# Editing a minibinder against a Mycolicibacterium DUF222 protein

The target is a DUF222 domain-containing protein from Mycolicibacterium.

Target sequence: MGCSREDVLGAFDALDTVVESILALDYDALSAAERVGLDARLERNLRRLPVAEQALIASVIAETEPARLGEGSWKKVLITALRVSGADAGRRLRRAKALGPRRGLTGTPLPPLWESTAAAQAQGLLGEEHVAIIARACQVFCVSRLCDFPGGCRYRYGSMRSG

Starting binder sequence: MEDLSKEEIKEIFNALKPLEKYESTVEVVKYLLEDLKGMMSKEDFKELLEYLSENFKDDNPDVGDIFDDFLKEVE

Predicted complex (target, then binder):
């Protein structure tokens, strides 16, 4: 169930090694049809890798606060660490919330909010353009329905930065 | 739970319009509908499906078939 530190870091070291090997290839020995087949195979792997990022982001958010990482917000944590735009950091946070693993109040694992989409992404069946379409459609409910909570929920949708 | 508004239905429809260009990716609709099914009442889901089916039937028959398949399951 739990991975050791060595297992986690070793898997990412292996990823680094494999990526460098692929970048060194030339494709002269393959037919055009075979090259297109490899591009499709590469695409499928690229579609699966965001699942790992979504789990990483979800796990960090579940454990600590942005201040412990030297920033005023999770968006700023990602901007600084990944060197991405604010818009892209926001997108990654929304993906992690919707598609990443969750835990209940007792620490019990919960399925992702968009369970069917998350499963398809993990199989390489959906790319970011597909997930963006799904997210746009589902976003209607996340905004309108989350704000129905009594008490302090009323400003969540309208003042993301004034908090 | 509040009923699904006509504006929410139209926004879902508008989000799905780009699929008209992605014939080979029409199955994206299946994953969306499975997740939406869990977010609303059976009655709201049926109303959504009826709207989508009516408004997509001439534009993309493969997507229309998916909506119709889900309608059969709601019945």
């Amino acid at each position: 169930m739990g991975c050791s530190r060595e297992d986690v870091l070793g898997a990412f070291d292996a990823l680094d090694t494999v990526v460098e090997s692929i970048l060194a290839l030339d494709y002269d020995a393959l037919s055009a049809a075979e090259r297109v087949g490899l591009d499709a195979r590469l695409e499928r792997n690229l579609r699966r890798l965001p699942v790992a990022e979504q789990a990483l982001i979800a796990s960090v958010i579940a454990e600590t606060e942005p201040a412990r990482l030297g920033e005023g917000s999770w968006k700023k944590v990602l901007i600084t660490a990944l060197r991405v735009s604010g818009a892209d950091a926001g997108r990654r946070l929304r993906r992690a919330k919707a598609l990443g693993p969750r835990r209940g109040l007792t620490g019990t694992p919960l399925p992702p909010l968009w369970e069917s989409t998350a499963a398809a992404q993990a199989q390489g069946l959906l790319g970011e353009e597909h997930v963006a379409i799904i997210a746009r459609a589902c976003q209607v409910f996340c905004v309108s329905r989350l704000c129905d909570f009594p008490g302090g929920c009323r400003y969540r949708y309208g003042s993301m930065r004034s908090g | 739970m509040e009923d699904l508004s006509k504006e929410e239905i139209k926004e879902i429809f508008n989000a799905l319009k780009p699929l008209e260009k992605y014939e080979s990716t029409v199955e994206v609709v299946k994953y969306l509908l499975e997740d939406l099914k869990g977010m609303m009442s059976k009655e709201d889901f049926k109303e959504l499906l009826e709207y989508l089916s009516e408004n997509f039937k001439d534009d993309n028959p493969d997507v229309g078939d998916i909506f119709d398949d889900f309608l059969k399951e709601v019945e």

Every structure and outcome here is computed, and none has been measured.

## Trial 1: Glu8 to Phe, Ile12 to Val, Val28 to Ile, Leu32 to Ser

These edits are predicted to impair binding, so the starting design remains the current lead. In that design, binder Glu8 hydrogen-bonds to target Ser144, while Val28 and Leu32 on the binder's second helix cover target Ile134. The variant cannot be placed reliably. Small, polar serine may leave that hydrophobic patch uncovered, though any of the edits could contribute.

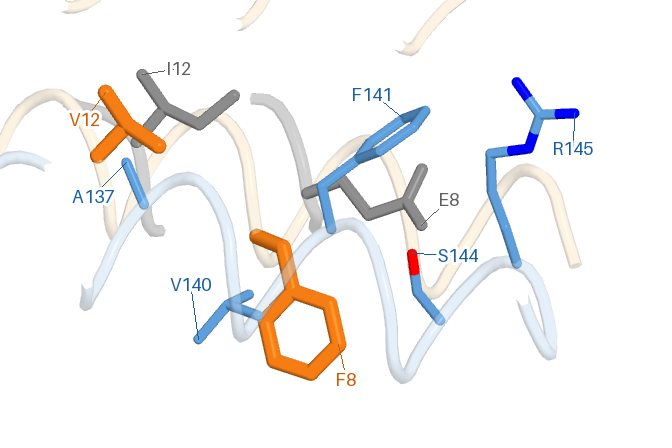
Glu8 to Phe and Ile12 to Val, with old side chains gray, new ones orange, and target residues, including Val140 and Ser144, blue. In every panel, a dashed line is a polar contact in that particular model; the discussion ignores those that don't recur across predictions.

## Trial 2: Leu19 to Phe, Tyr31 to Arg, Glu34 to Gln, Asp35 to Gly

Computed binding goes down sharply, and no dependable pose emerges. In the current lead, Asp35 on helix 2 hydrogen-bonds to the backbone of target Glu115, Ser116 and Thr117, where a helix begins. A carboxylate suits the exposed amides of a helix start, and glycine offers no substitute. Arg31 may also sit poorly beside target Ala120 and Leu126.

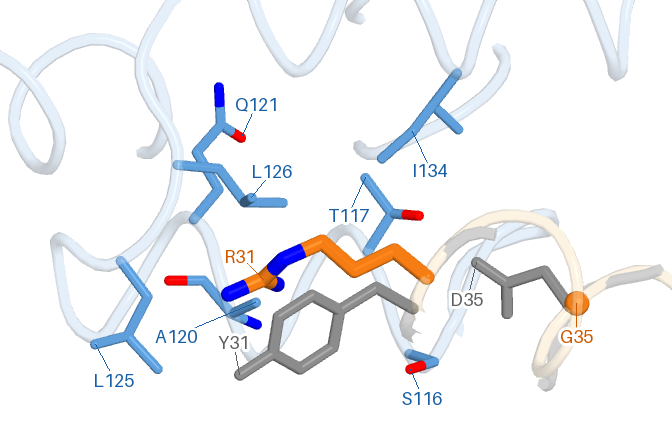
Tyr31 to Arg and Asp35 to Gly, overlaid on the earlier pose near target Ser116, Thr117 and Leu126.

## Trial 3: Tyr31 to Ile, Ser41 to Thr

This pair outperforms the starting design in silico and is carried forward. Binder Ile31 keeps tyrosine's contacts with target Ser116, Ala120 and Leu126 and adds target Thr117. Binder loop position 41 makes no lasting contact either way, so a better fit of the compact, branched isoleucine is the likelier, though unproven, cause.

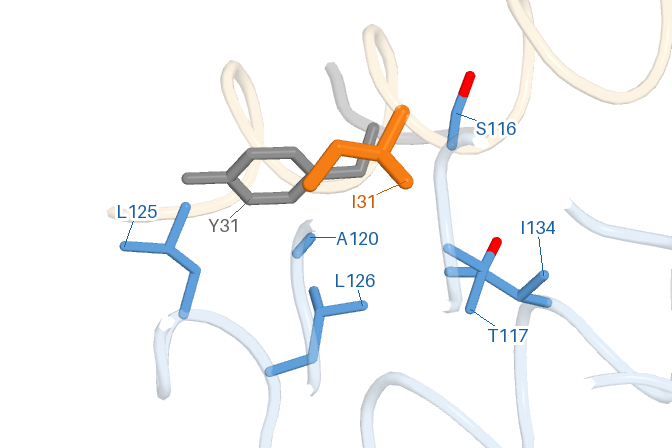
Tyr31 to Ile beside target Ser116, Thr117, Ala120 and Leu126.

## Trial 4: Ile12 to Glu, Ala15 to Glu

The calculation strongly disfavors these edits and finds no convincing pose. On the current lead's first helix, Ile12 rests against target Ala137, Val140 and Phe141, and Ala15 against target Arg136 and Ala137. Burying carboxylates on this mostly nonpolar surface probably costs more than the arginine could repay.

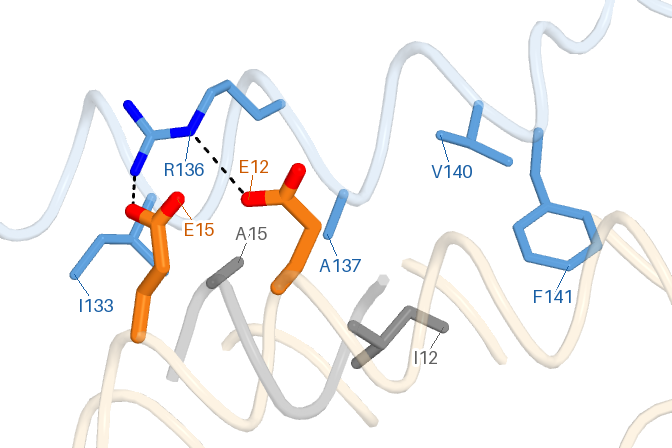
Ile12 to Glu and Ala15 to Glu opposite target Arg136, Ala137, Val140 and Phe141.

## Trial 5: Met1 to Gly, Pro18 to Ala, Glu34 to Arg, Gly38 to Lys

Predicted binding is essentially unchanged, and the edits are dropped. Binder Lys38 forms a salt bridge with target Glu115 and binder Ala18 settles against target Ile133, while positions 1 and 34 stay peripheral. Other contacts rearrange, with binder Ala15 leaving target Arg136 and Ala137, so gains and losses may cancel.

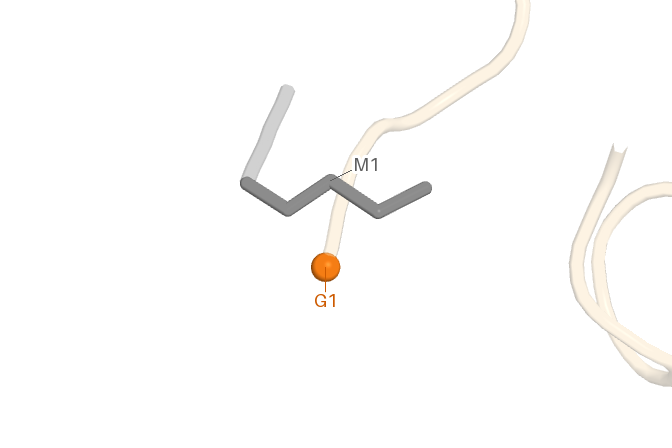
Met1 to Gly, with the old binder overlaid on the new pose and no target residue close enough to draw.

## Trial 6: Ser24 to Gln, Val28 to Asn, Gly38 to Tyr, Met39 to Phe

This set is expected to hurt binding greatly, and its pose is uncertain. In the current lead, Val28 meets target His130 and Ile134, and binder Met39 fits among target Trp114, Cys138 and Phe141. Asparagine may be too polar for the first site, and a rigid ring too awkward for the second.

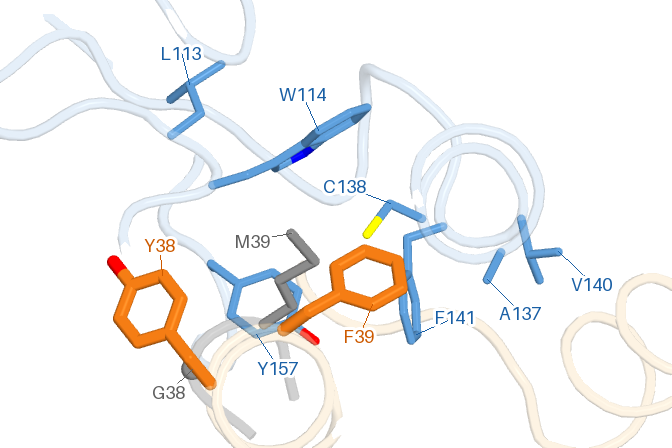
Met39 to Phe and Gly38 to Tyr, overlaid on the earlier pose near target Trp114, Cys138 and Phe141.

## Trial 7: Glu11 to Ile, Asp44 to Ser, Asp59 to Ser

Computed binding goes up, and all three edits join the current lead. Ile11 on binder helix 1 retains target Val140 and reaches target Gln139, plausibly because hydrocarbon suits this surface better than a carboxylate. The serines on helix 3 make no persistent target contact. The pose also shifts, and binder Glu2 loses its backbone hydrogen bond to target Arg145.

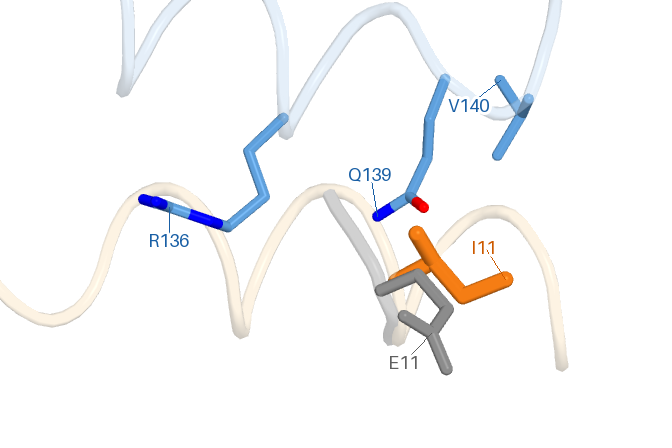
Glu11 to Ile beside target Arg136, Gln139 and Val140.

## Trial 8: Leu4 to Gly, Glu8 to Arg, Leu32 to Glu, Leu36 to Met

The variant underperforms the current lead by a wide margin in silico, with no trustworthy pose. Before the edits, binder Leu4 and Leu36 lie against target Phe141, and binder Leu32 against target Ile134 and Ala137. Removing one leucine side chain and replacing another with a charge probably undermines this nonpolar packing.

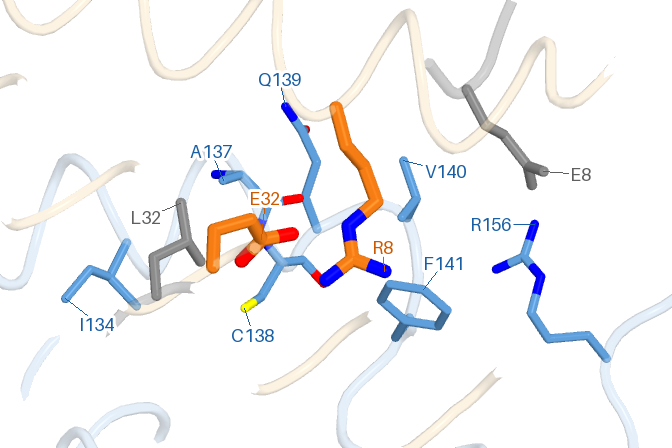
Glu8 to Arg and Leu32 to Glu, overlaid on the earlier pose near target Ile134, Ala137 and Val140.

## Trial 9: Glu2 to Lys

This single edit is predicted to improve binding and is kept. In the binder's opening loop, Glu2 only grazes target Phe141 and Leu146, whereas Lys2 lies against that phenylalanine. Lysine's longer hydrocarbon stem may suit the ring, and the charge reversal could also matter.

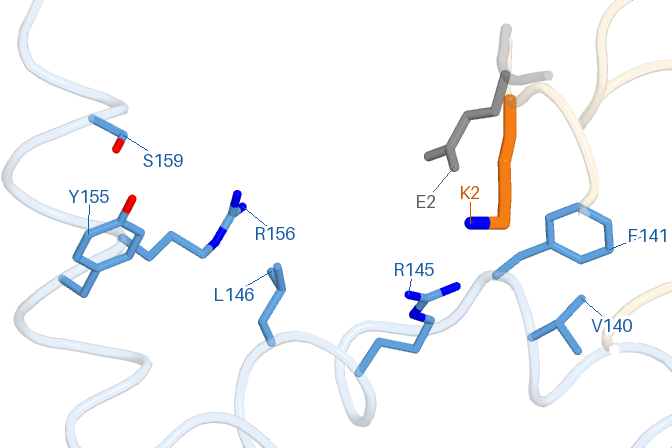
Glu2 to Lys near target Val140, Phe141 and Leu146.

## Trial 10: Ala15 to Asn, Glu34 to Lys

The pair is disfavored by the calculation and set aside. Binder Asn15 touches target Arg136 and Ala137 just as alanine does, and binder Lys34 makes fuller contact with target Ser116. These contacts do not explain the decline, although a larger, polar residue may fit poorly at position 15.

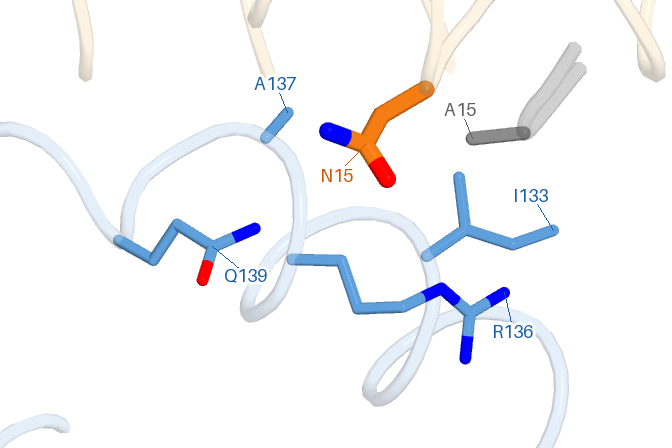
Ala15 to Asn facing target Ile133, Arg136 and Ala137.

## Trial 11: Glu8 to Asp, Pro18 to Lys, Tyr22 to Phe, Ser24 to Asn

Together these edits are expected to help binding, and the variant becomes the current lead. In the loop after binder helix 1, Tyr22 has no stable contact by this stage, but Phe22 nestles against target Glu129, His130 and Ile133. Binder Asn24 adds a hydrogen bond to target His130, binder Lys18 leans on target Ile133, and binder Asp8 retains target Val140. The gain probably reflects fuller coverage around the loop, though no edit is isolated.

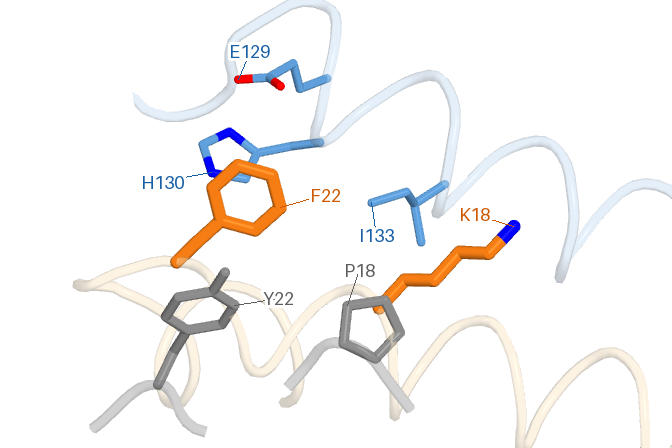
Tyr22 to Phe and Pro18 to Lys near target Glu129, His130 and Ile133, with the old binder overlaid on the new pose.

## Trial 12: Glu34 to Gln, Asp35 to Lys

Computed binding falls steeply, and the binder's placement becomes unreliable. Lysine cannot accept the hydrogen bonds that binder Asp35 receives from the backbone of target residues 115 to 117. Its positive charge is also likely to be unwelcome at a helix start.

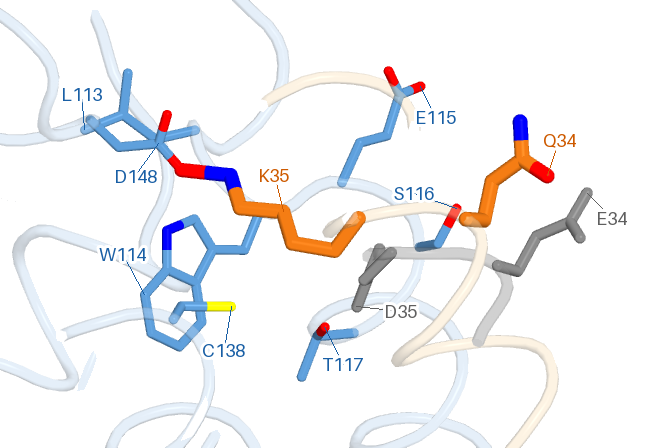
Asp35 to Lys and Glu34 to Gln near target Trp114, Glu115, Ser116 and Thr117.

## Trial 13: Leu4 to Gln, Asp35 to Asn

These edits are predicted to impair binding severely. In a shifted pose, binder Asn35 still hydrogen-bonds to target Ser116 and Thr117, but the bonds to the backbone of target Glu115 and Ser116 disappear. Binder Gln4 loses target Phe141. Aspartate's charge may matter as well as its shape, but the missing leucine could share the blame.

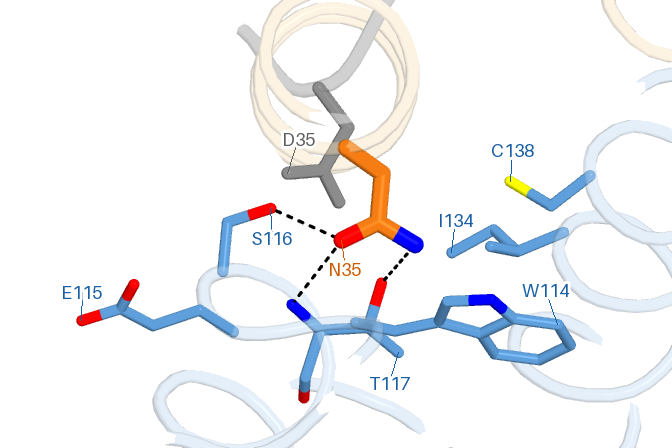
Asp35 to Asn beside target Trp114, Glu115, Ser116 and Thr117.

## Trial 14: Lys21 to Val

The calculation is indifferent to this edit, so Lys21 stays. Late in binder helix 1, lysine only brushes target Glu129 and valine makes no consistent contact, suggesting little is at stake here.

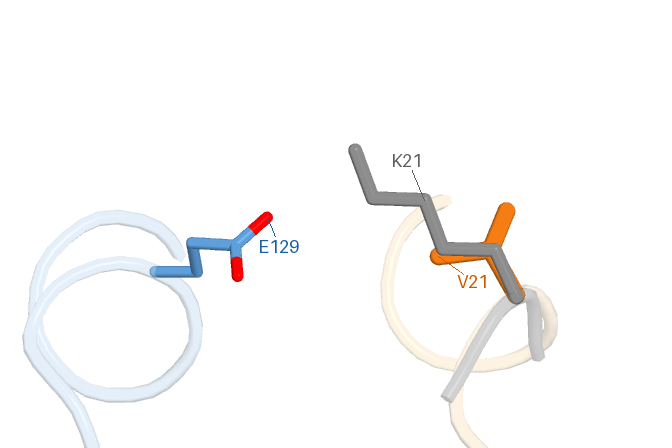
Lys21 to Val near target Glu129.

## Trial 15: Leu4 to Lys, Phe22 to Val

In silico, this variant greatly underperforms the current lead. Binder Val22 keeps target Glu129 and His130 but no longer reaches target Ile133, and binder Lys4 gives up target Phe141. As the pose shifts, the hydrogen bond to target His130 passes from binder Asn24 to the backbone of binder Glu23. Lost hydrophobic packing at both edited sites is a plausible cause.

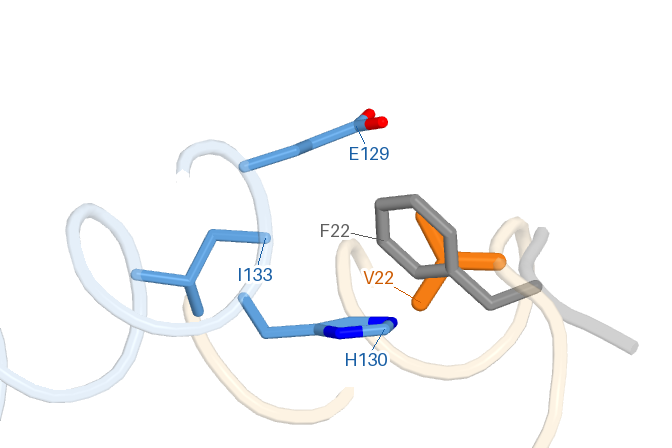
Phe22 to Val against target Glu129, His130 and Ile133.

## Trial 16: Met1 to Phe, Asp3 to Thr, Leu4 to Ile, Leu32 to Gln

The set is heavily disfavored by the calculation. Binder positions 1 and 3 remain off the interface, and Ile4 preserves contact with target Phe141. Binder Gln32 keeps target Ile134 but loses target Ala137. It is the main suspect, since serine and glutamate here also accompany predicted losses.

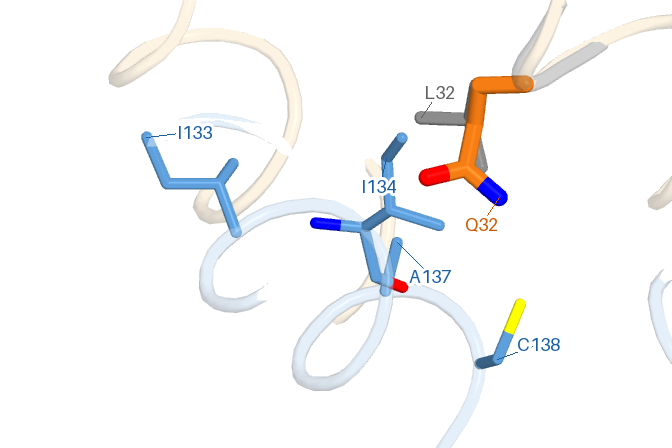
Leu32 to Gln near target Ile134, Ala137 and Cys138.

## Trial 17: Glu34 to Lys, Leu36 to Ile

Computed binding goes up, and both helix 2 edits are kept. Binder Ile36 contacts target Phe141 as leucine does, binder Lys34 only skims target Ser116, and binder Met39 loses target Trp114 and Cys138. The contacts leave the gain unexplained. Lys34's presence here does suggest that Asn15 is the liability in trial 10.

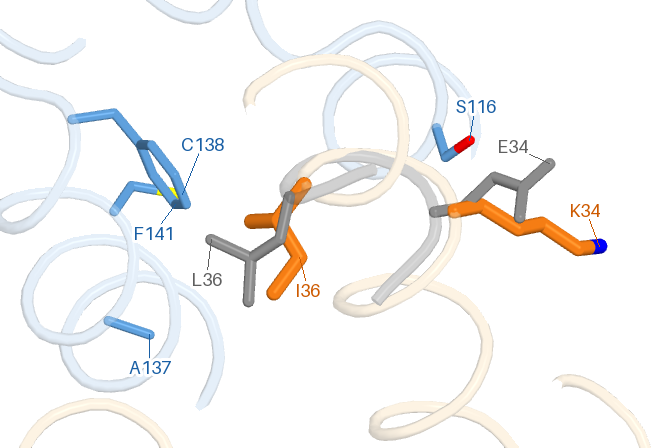
Leu36 to Ile and Glu34 to Lys near target Ser116, Ala137 and Phe141.

## Trial 18: Glu43 to Asp

Predicted binding holds level, and the edit is not adopted. Neither acid engages the target from this position on binder helix 3, so shortening the side chain presumably changes little.

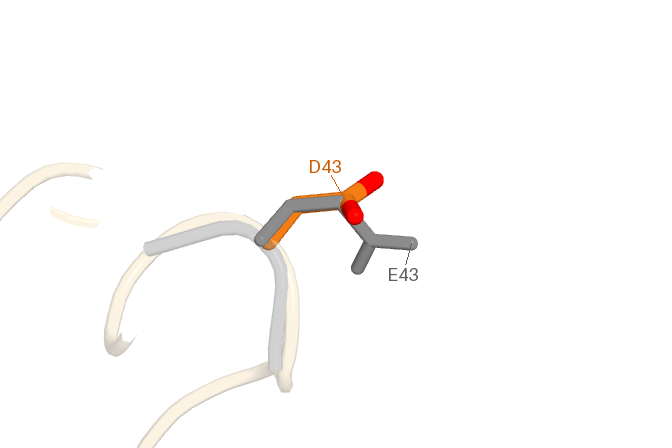
Glu43 to Asp, with no target residue close enough to draw.

## The final design

The best design comes from trial 17 and far outperforms the start in silico. It combines the edits of trials 3, 7, 9, 11 and 17.

Final binder sequence: MKDLSKEDIKIIFNALKKLEKFENTVEVVKILLKDIKGMMTKESFKELLEYLSENFKDSNPDVGDIFDDFLKEVE

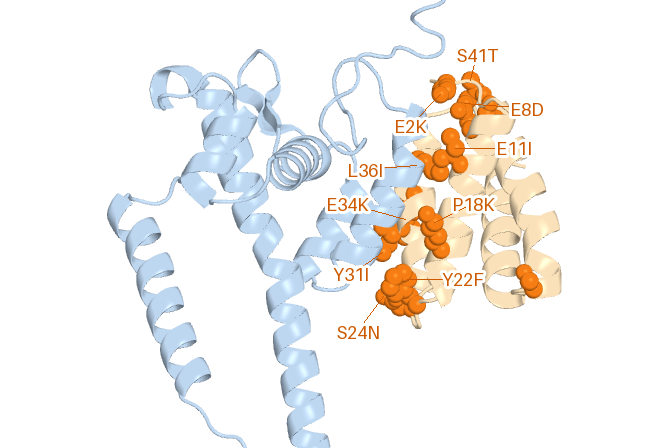
The final complex, with the target pale blue, the binder pale orange, and side chains that differ from the start as orange spheres.

## What this target wants from a binder

The predictions favor a hydrophobic face with a charged anchor. The anchor is binder Asp35, which caps the target helix beginning at Glu115. Variants with glycine, lysine or even asparagine there fare much worse, though each carries other edits.

Around target Val140 and Phe141, the models favor nonpolar packing from binder Leu4, Ile11, Ile12, Ile36, Met39 and Met40, joined by Lys2. Target Ala137 is matched by the binder's small Ala15 and hydrophobic Leu32. Branched binder residues Val28 and Ile31 cover target Leu126 and Ala120, respectively. Near target His130 and Ile133, the favored binder combines Lys18 and Leu19 with an aromatic Phe22 and a hydrogen-bonding Asn24.

The predictions argue against polar or charged replacements at binder positions 4, 12, 15, 28 and 32, and against shrinking Phe22, although all of this evidence comes from combined edits.